The binder covers a surface of a DUF6930 domain-containing protein from Pseudomonadota where a short loop and its flanking strands lie beside a helix near the C-terminus, with the N-terminal segment at one edge. The surface mixes hydrophobic side chains, exposed backbone and acidic residues.

Target sequence: MPIEPSDYAHNEAWLLFQLNEAPVMTEADGDFNAMAIMEVATGMIFGMELVQVSMSGLPEFLSRKLLADAEGQSGSRPQKLFIATEYHADDLVKVAEAMGIEVERVPAKDLSGITQEAREGFAAHVSGGRIQ

Starting nanobody (VHH), numbered sequentially along the chain and not by an antibody scheme: QVQLVESGGGVVQAGGSLRLSCAASGSSFRLITAAWYRQAPGNVRRLVAAIMTASGATNYEDSVRGRFTISRDNAENTVSLQMNSLKPEDTAIYYCNVQLFDPSSFEFINSWGQGTQVTVSS

Co-folded model of the target and the binder:
């Protein structure tokens, strides 16, 4: 079932998603995916990390940084974190669970509606995938 | 750097209406989300309403659902909160909050208004 903002209290749930449609290309360091944490009730983005496309998901150190930065911005931890079943995030799951956050895997299609706003906003400013 | 100008607050009798407005200036970036929060004395700031500006998807605090309507005018970069059937419990400072993405710093930027007082007398 699609994740809808109106079903959640403020800061009850976060979700992890990929902001970019096409890889974020660089001249020297390869191509990246932009992974972000969203607060479900508002659609607000609490954190973002760049992960090389060649990696099989978020490594532990980026997972720790992403979740810590999100906690710092929000001022609290959520009860739950949604992650697409299709995204490899074993290290992030371990870090979140160690923080007391329940991780729930959902089909990527259930996240597409709620994340569309952020993805379109990101694409409008990074179209073509280049970072200067 | 997005500057927010809030307006529309004031004193109103219970059962009355007010319309809060929040105009974003200093940036032509597409806003990602906008929200209104409120804070009564001695309490934490709480979400009242949020809108995802492209899709128009909204969320409301239960106590205001059906009475308050958040809206966005993309052409004017303005977010509004129509408040109907006001109750004394709605008395608070109301804050506008917006988020945009800044490609020059590669960061999401949150901007807050200065707050506007709403007082509902019985």
């Amino acid at each position: 079932m699609p994740i809808e903002p109106s079903d959640y209290a403020h800061n009850e749930a976060w979700l992890l998603f990929q902001l970019n449609e096409a890889p974020v290309m660089t001249e020297a360091d390869g191509d990246f995916n932009a992974m972000a944490i969203m607060e479900v009730a508002t659609g607000m983005i609490f954190g973002m990390e760049l992960v090389q496309v060649s990696m099989s998901g978020l490594p532990e150190f980026l997972s720790r940084k992403l979740l810590a930065d999100a906690e710092g911005q929000s001022g609290s931890r959520p009860q739950k974190l949604f992650i697409a079943t299709e995204y490899h995030a074993d290290d992030l799951v371990k870090v979140a669970e160690a923080m007391g956050i329940e991780v729930e895997r959902v089909p990527a299609k259930d996240l597409s509606g709620i994340t569309q706003e952020a993805r379109e906003g990101f694409a409008a400013h990074v179209s073509g995938g280049r970072i200067q | 750097q997005v500057q927010l100008v809030e307006s529309g607050g004031g004193v109103v009798q219970a059962g009355g209406s007010l319309r809060l407005s929040c105009a974003a200036s200093g940036s032509s970036f597409r806003l990602i989300t906008a929200a209104w929060y409120r804070q009564a004395p001695g309490n934490v700031r709480r979400l009242v309403a949020a809108i995802m500006t492209a899709s128009g998807a909204t969320n409301y605090e239960d106590s205001v659902r059906g009475r308050f309507t958040i809206s966005r005018d993309n052409a004017e970069n303005t977010v509004s909160l129509q408040m109907n059937s006001l109750k004394p419990e709605d008395t608070a400072i109301y804050y506008c909050n917006v988020q945009l993405f800044d490609p020059s710093s590669f960061e999401f930027i949150n901007s807050w208004g200065q707050g506007t007082q709403v007082t509902v007398s019985s």

Structures and outcomes here are computed, not measured: a score of the predicted interface settles every comparison.

At the start, the binder's CDR2 lies against the target's P5, T42, I114 and E117. CDR3 meets a largely hydrophobic area that includes target L19, M44, I45, M48 and F122, while framework residues reach target H10. Each mutant is built on the reference, meaning the best design so far, and is judged against it.

The first mutant combines R30Y in CDR1 with M52R in CDR2 and is superior by the score. Binder R30 only grazes the target's E120 and H125, whereas Y30 rests against G121 and H125 on that helix. Binder M52 contacts target P5 and I114; R52 keeps P5, lies along E117 and hydrogen-bonds to the V40 backbone. Binder T53 loses its hydrogen bonds to target E117. An aromatic ring over a helical glycine and an arginine beside a glutamate are both plausible gains, but this mutant cannot separate them. Both swaps enter the reference.

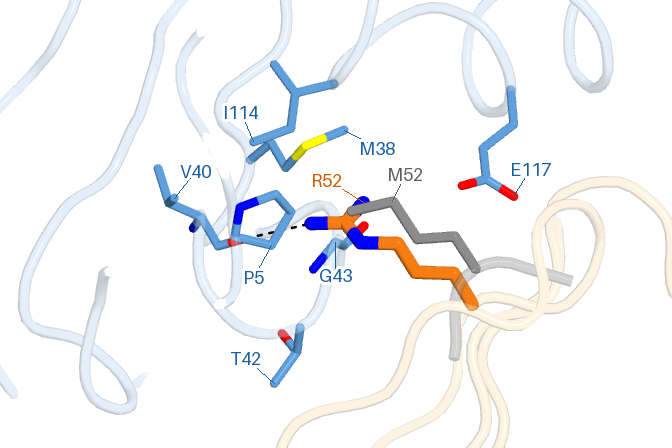
M52R, with the old side chain in gray, the new one in orange and target residues including P5, V40, I114 and E117 in blue. Here and below, any dashes link polar atoms that lie close in one sampled model; a bond that most other predictions lack is treated as absent in the text.

With F108R in CDR3, the modelled interface deteriorates sharply. Binder F108 sits against the target's L19 and I45, and the arginine mutant cannot be placed reliably on the target at all. The likely cause is a charge forced into a hydrophobic site.

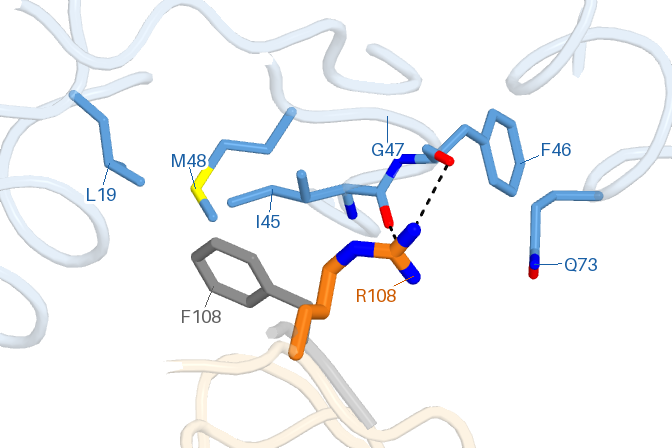
F108R among target residues including L19, I45 and M48.

Y30N together with S55Y is predicted to be deleterious. Binder N30 hydrogen-bonds to target H125 but lacks the tyrosine's contact with G121. In CDR2, S55 hydrogen-bonds to target E117 through both backbone and side chain; Y55 instead leans on E117 and bonds to target Q116 and E120. The new polar contacts apparently fail to repay the losses, though either swap could be responsible.

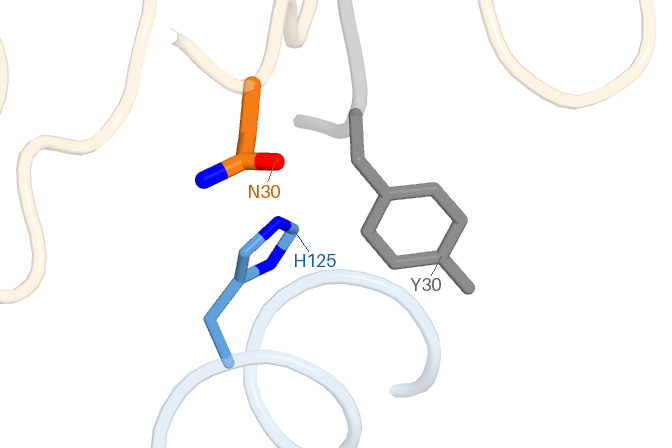
Y30N beside target H125, with the old binder laid onto the new pose.

The pair Y30K and F108I is far inferior by the score. Binder K30 finds no lasting partner where the tyrosine meets target G121 and H125. Binder I108 retains target I45 but trades L19 for M48, and binder R52 and N59 both lose contact with target P5. Isoleucine is hydrophobic yet may cover the patch less well than a ring; its share of the damage is unresolved.

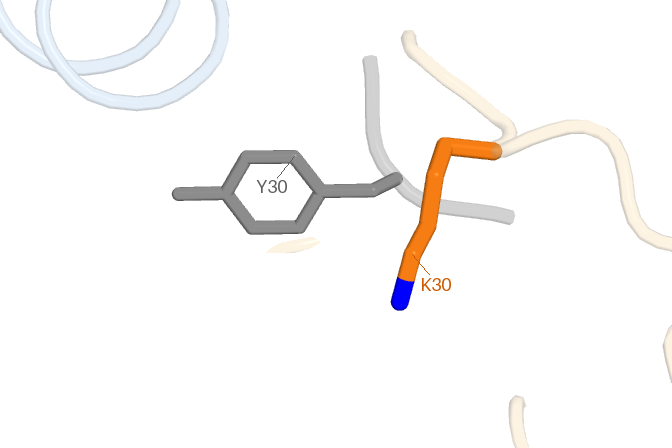
Y30K, with the old binder laid onto the new pose and no target residue near enough to draw.

S55Y on its own is also inferior by the score. The serine's hydrogen bonds to target E117 vanish, and this time the tyrosine only brushes E117 and E120. Binder R52 shifts from target V40 and E117 toward T42 and G43. Although binder T53 regains a bond to E117, a small polar residue at 55 seems to hold that carboxylate better than a bulky one.

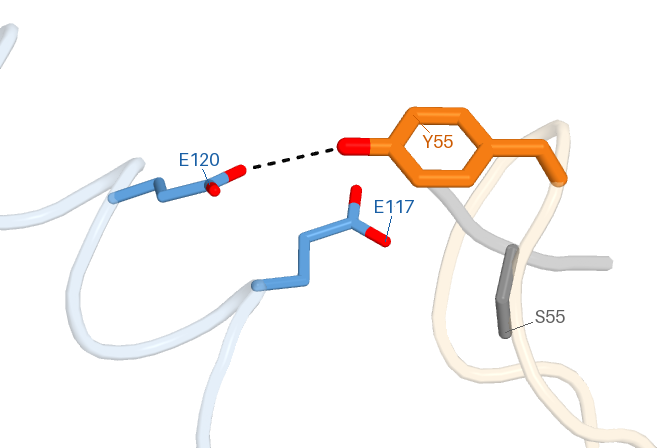
S55Y with target E117 and E120.

Next door, A54Y is predicted to be deleterious. Binder A54 touches target E117, and the tyrosine preserves this contact while adding a backbone hydrogen bond to it. The contacts do not explain the decline.

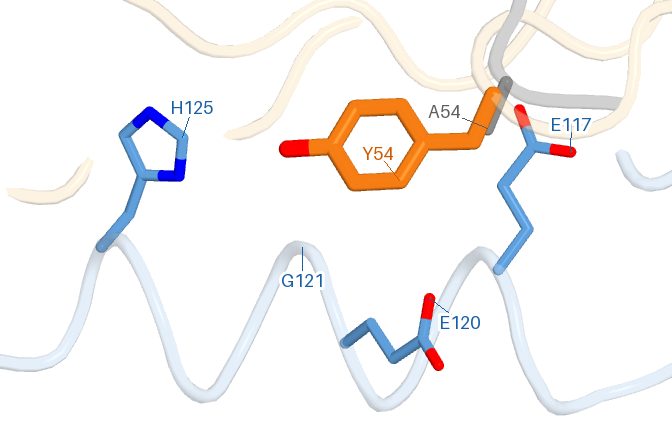
A54Y with target E117, E120, G121 and H125.

When F101P and F108D enter CDR3 together, the modelled interface deteriorates severely. Binder F101 spans the target's F122, H125 and V126, of which proline reaches only F122. Binder D108 gives up target L19 and I45 and settles on nothing else. New contacts from binder T33, A35 and Y37 to target M44 do not compensate. Losing both rings probably strips away much hydrophobic burial, but neither swap can be blamed alone.

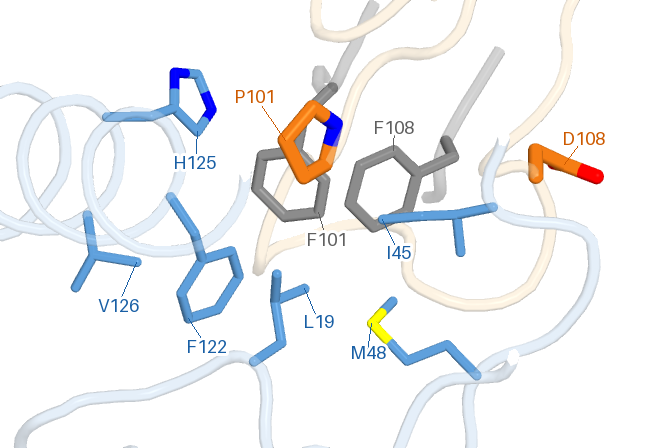
F101P and F108D with target L19, I45, M48, F122, H125 and V126.

R52G is predicted to be strongly deleterious. Without a side chain, the position loses target P5 and the hydrogen bond to the V40 backbone, and hardly reaches E117. Binder Y30 also comes away from target G121. This single swap shows that position 52 matters, presumably because arginine bridges the target's loop and helix, though glycine may also loosen CDR2.

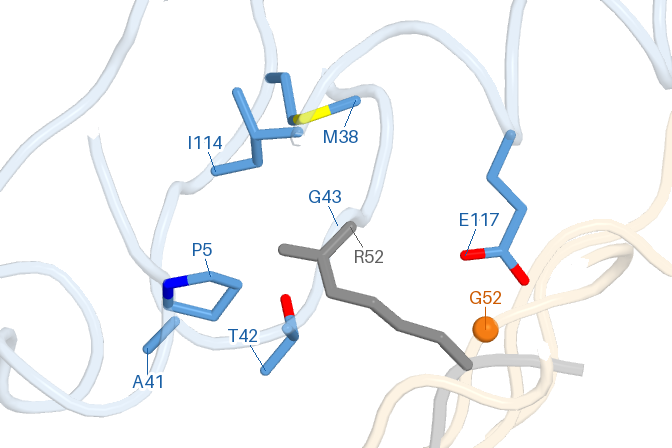
R52G among target residues including P5, T42, I114 and E117.

With L100Y in CDR3, the modelled interface improves. Neither leucine nor tyrosine makes a persistent contact with the target. The differences appear in CDR1, where binder Y30 and I32 gain contact with target E117 and Y30 leaves H125. The new ring may support the binder's loops from within, but that is an inference. Y100 joins Y30 and R52 in the reference.

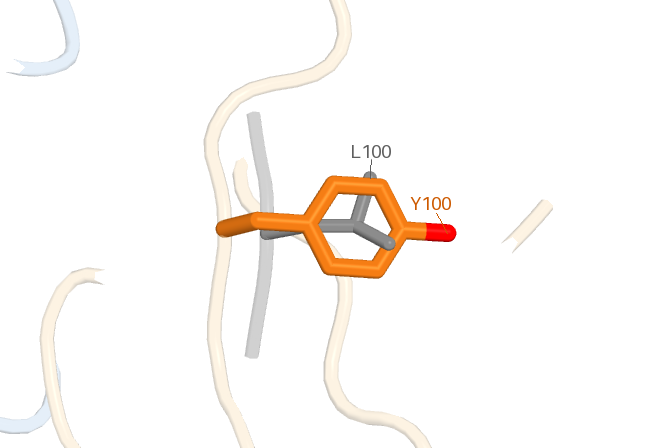
L100Y, with no target residue close enough to be drawn.

A mutant carrying S28G and T33V, both in CDR1, is inferior by the score. Binder S28 has no stable target partner, and G28 just skims target H125. Binder T33 rests on target G43, while valine extends this to T42 and M44. Meanwhile binder Y30 loses target E117 and E120, including a hydrogen bond to E120 present in the current reference. Extra flexibility at 28 or the missing hydroxyl at 33 could be the cost.

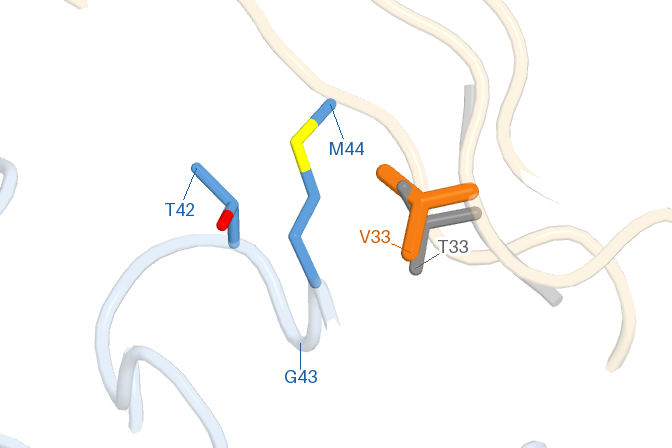
T33V in the mutant that also carries S28G, with target T42, G43 and M44.

T33V paired with E107G is likewise predicted to be deleterious. Valine again spreads from target G43 to T42 and M44, and binder Y30 again leaves target E117 and E120. Position 107 in CDR3 has no regular target contact before or after. The shared valine is the natural suspect, but each mutant also introduces a loop glycine, so the case is unproven.

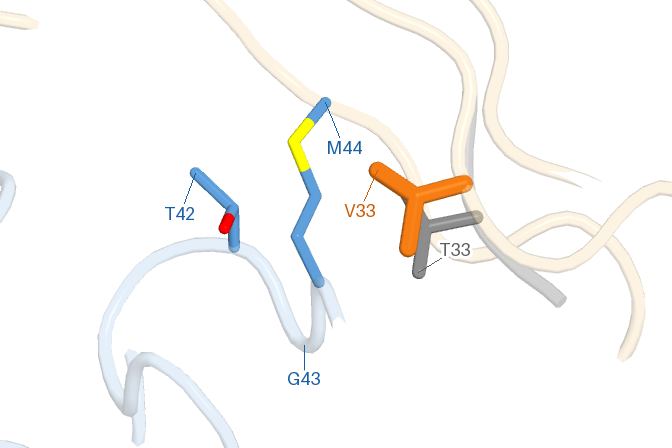
T33V in the mutant that also carries E107G, with target T42, G43 and M44.

Q99N in CDR3 is predicted to be neutral. The shorter amide keeps the contact with target M44 and the hydrogen bond to the I45 backbone, giving up only its packing against I45. This suggests the amide matters more than its reach. Binder Y30 loses target E120 here too, while gaining H125 and a bond to the E117 backbone, so losing E120 need not be costly. The reference keeps Q99.

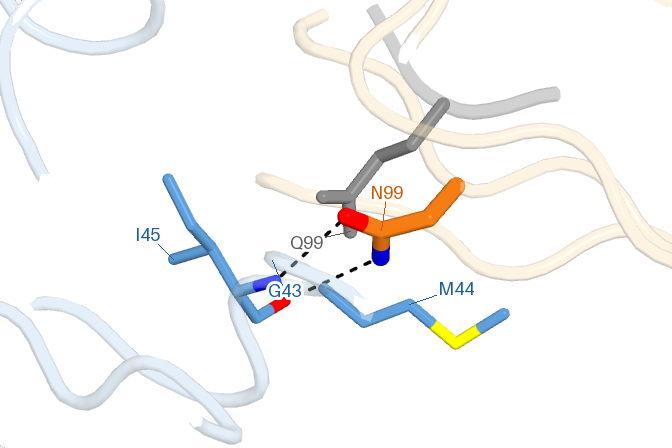
Q99N with target G43, M44 and I45.

R52E is far inferior by the score. In the current reference, binder R52 fits against target P5, T42, G43 and E117 and hydrogen-bonds to the backbones of V40, T42 and I114. With glutamate, no trustworthy binding arrangement emerges. A carboxylate cannot donate hydrogen bonds to backbone carbonyls and would be expected to repel E117.

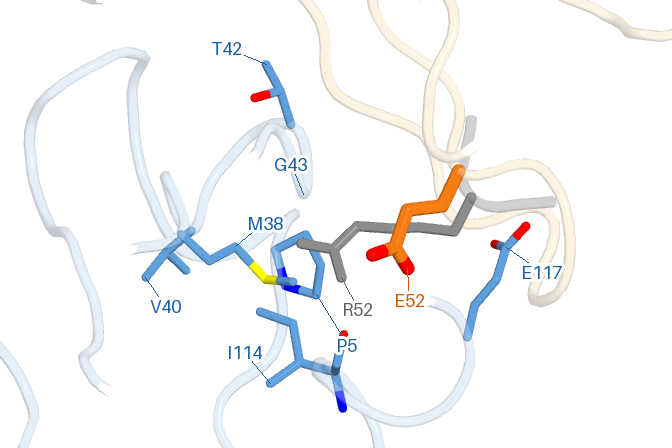
R52E among target residues including V40, T42, I114 and E117.

The modelled interface deteriorates with S55G. The serine's hydrogen bonds to target E117 give way to a marginal contact, and binder I32 loses E117 as well. Since glycine and tyrosine both fall short, bulk alone is an unlikely explanation; what they share is the loss of this position's bonds to E117.

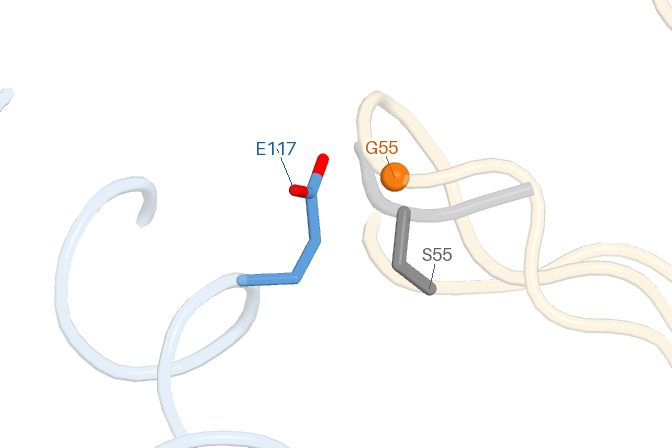
S55G beside target E117.

N59A, at the end of CDR2, is predicted to be deleterious. The asparagine hydrogen-bonds to the backbone of target P5 and Y8 and lies against A41, while alanine scarcely reaches target A41 and T42. The amide probably tethers this edge of the binder to the target's N-terminal segment.

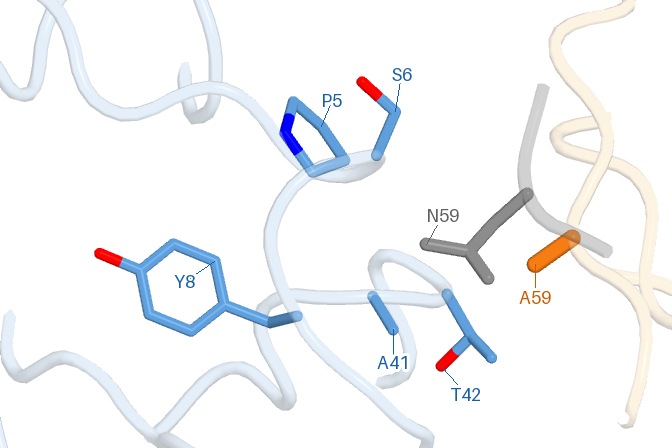
N59A with target P5, S6, Y8, A41 and T42.

A57W in CDR2 is inferior by the score. Alanine lightly touches target P5, and the much larger tryptophan establishes no consistent contact. Binder Y30 loses target E120 and binder I32 loses target E117, although binder T33 and T53 gain hydrogen bonds. The ring may disturb the loops without burying new surface, but the contacts give no clear cause.

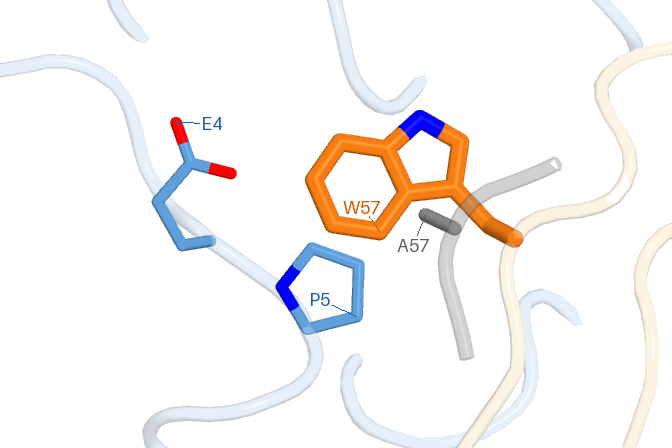
A57W with target E4 and P5.

The best design overall carries R30Y, M52R and L100Y, and is far superior to the starting nanobody by the score, with a confidently predicted interface.

Final sequence: QVQLVESGGGVVQAGGSLRLSCAASGSSFYLITAAWYRQAPGNVRRLVAAIRTASGATNYEDSVRGRFTISRDNAENTVSLQMNSLKPEDTAIYYCNVQYFDPSSFEFINSWGQGTQVTVSS

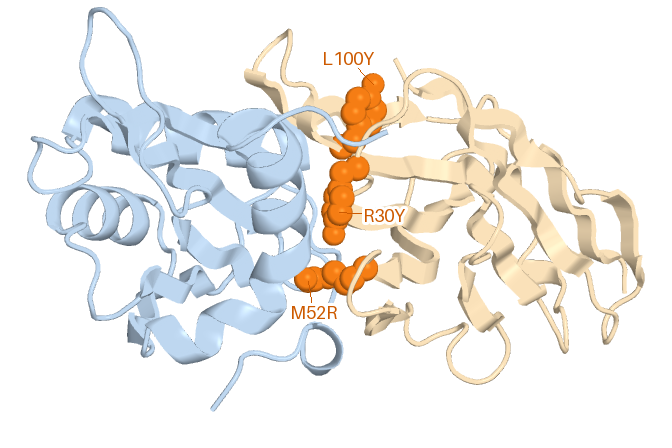
The whole final complex, with the target in pale blue, the binder in pale orange and the side chains that differ from the start as orange spheres.

The predictions favor a binder that surrounds target E117 and hydrogen-bonds to the exposed backbone nearby. That means arginine at binder position 52, serine at 55 and asparagine at 59, with an amide of either length at 99 for the backbone of target I45. On the hydrophobic side, they favor phenylalanine at 108 against target L19 and I45. Binder F101 and Y30 lay aromatic rings along the target helix, though they are changed only in double mutants, and binder F106 covers target M48, L50 and F122 but is untested. Tyrosine is preferred to leucine at 100, apparently for indirect reasons.

The predictions weigh most heavily against glycine or an acid at binder position 52 and against charge at 108. They also disfavor large aromatics at 54, 55 and 57, the removal of the polar side chains at 55 and 59 and, less certainly, valine in place of threonine at 33.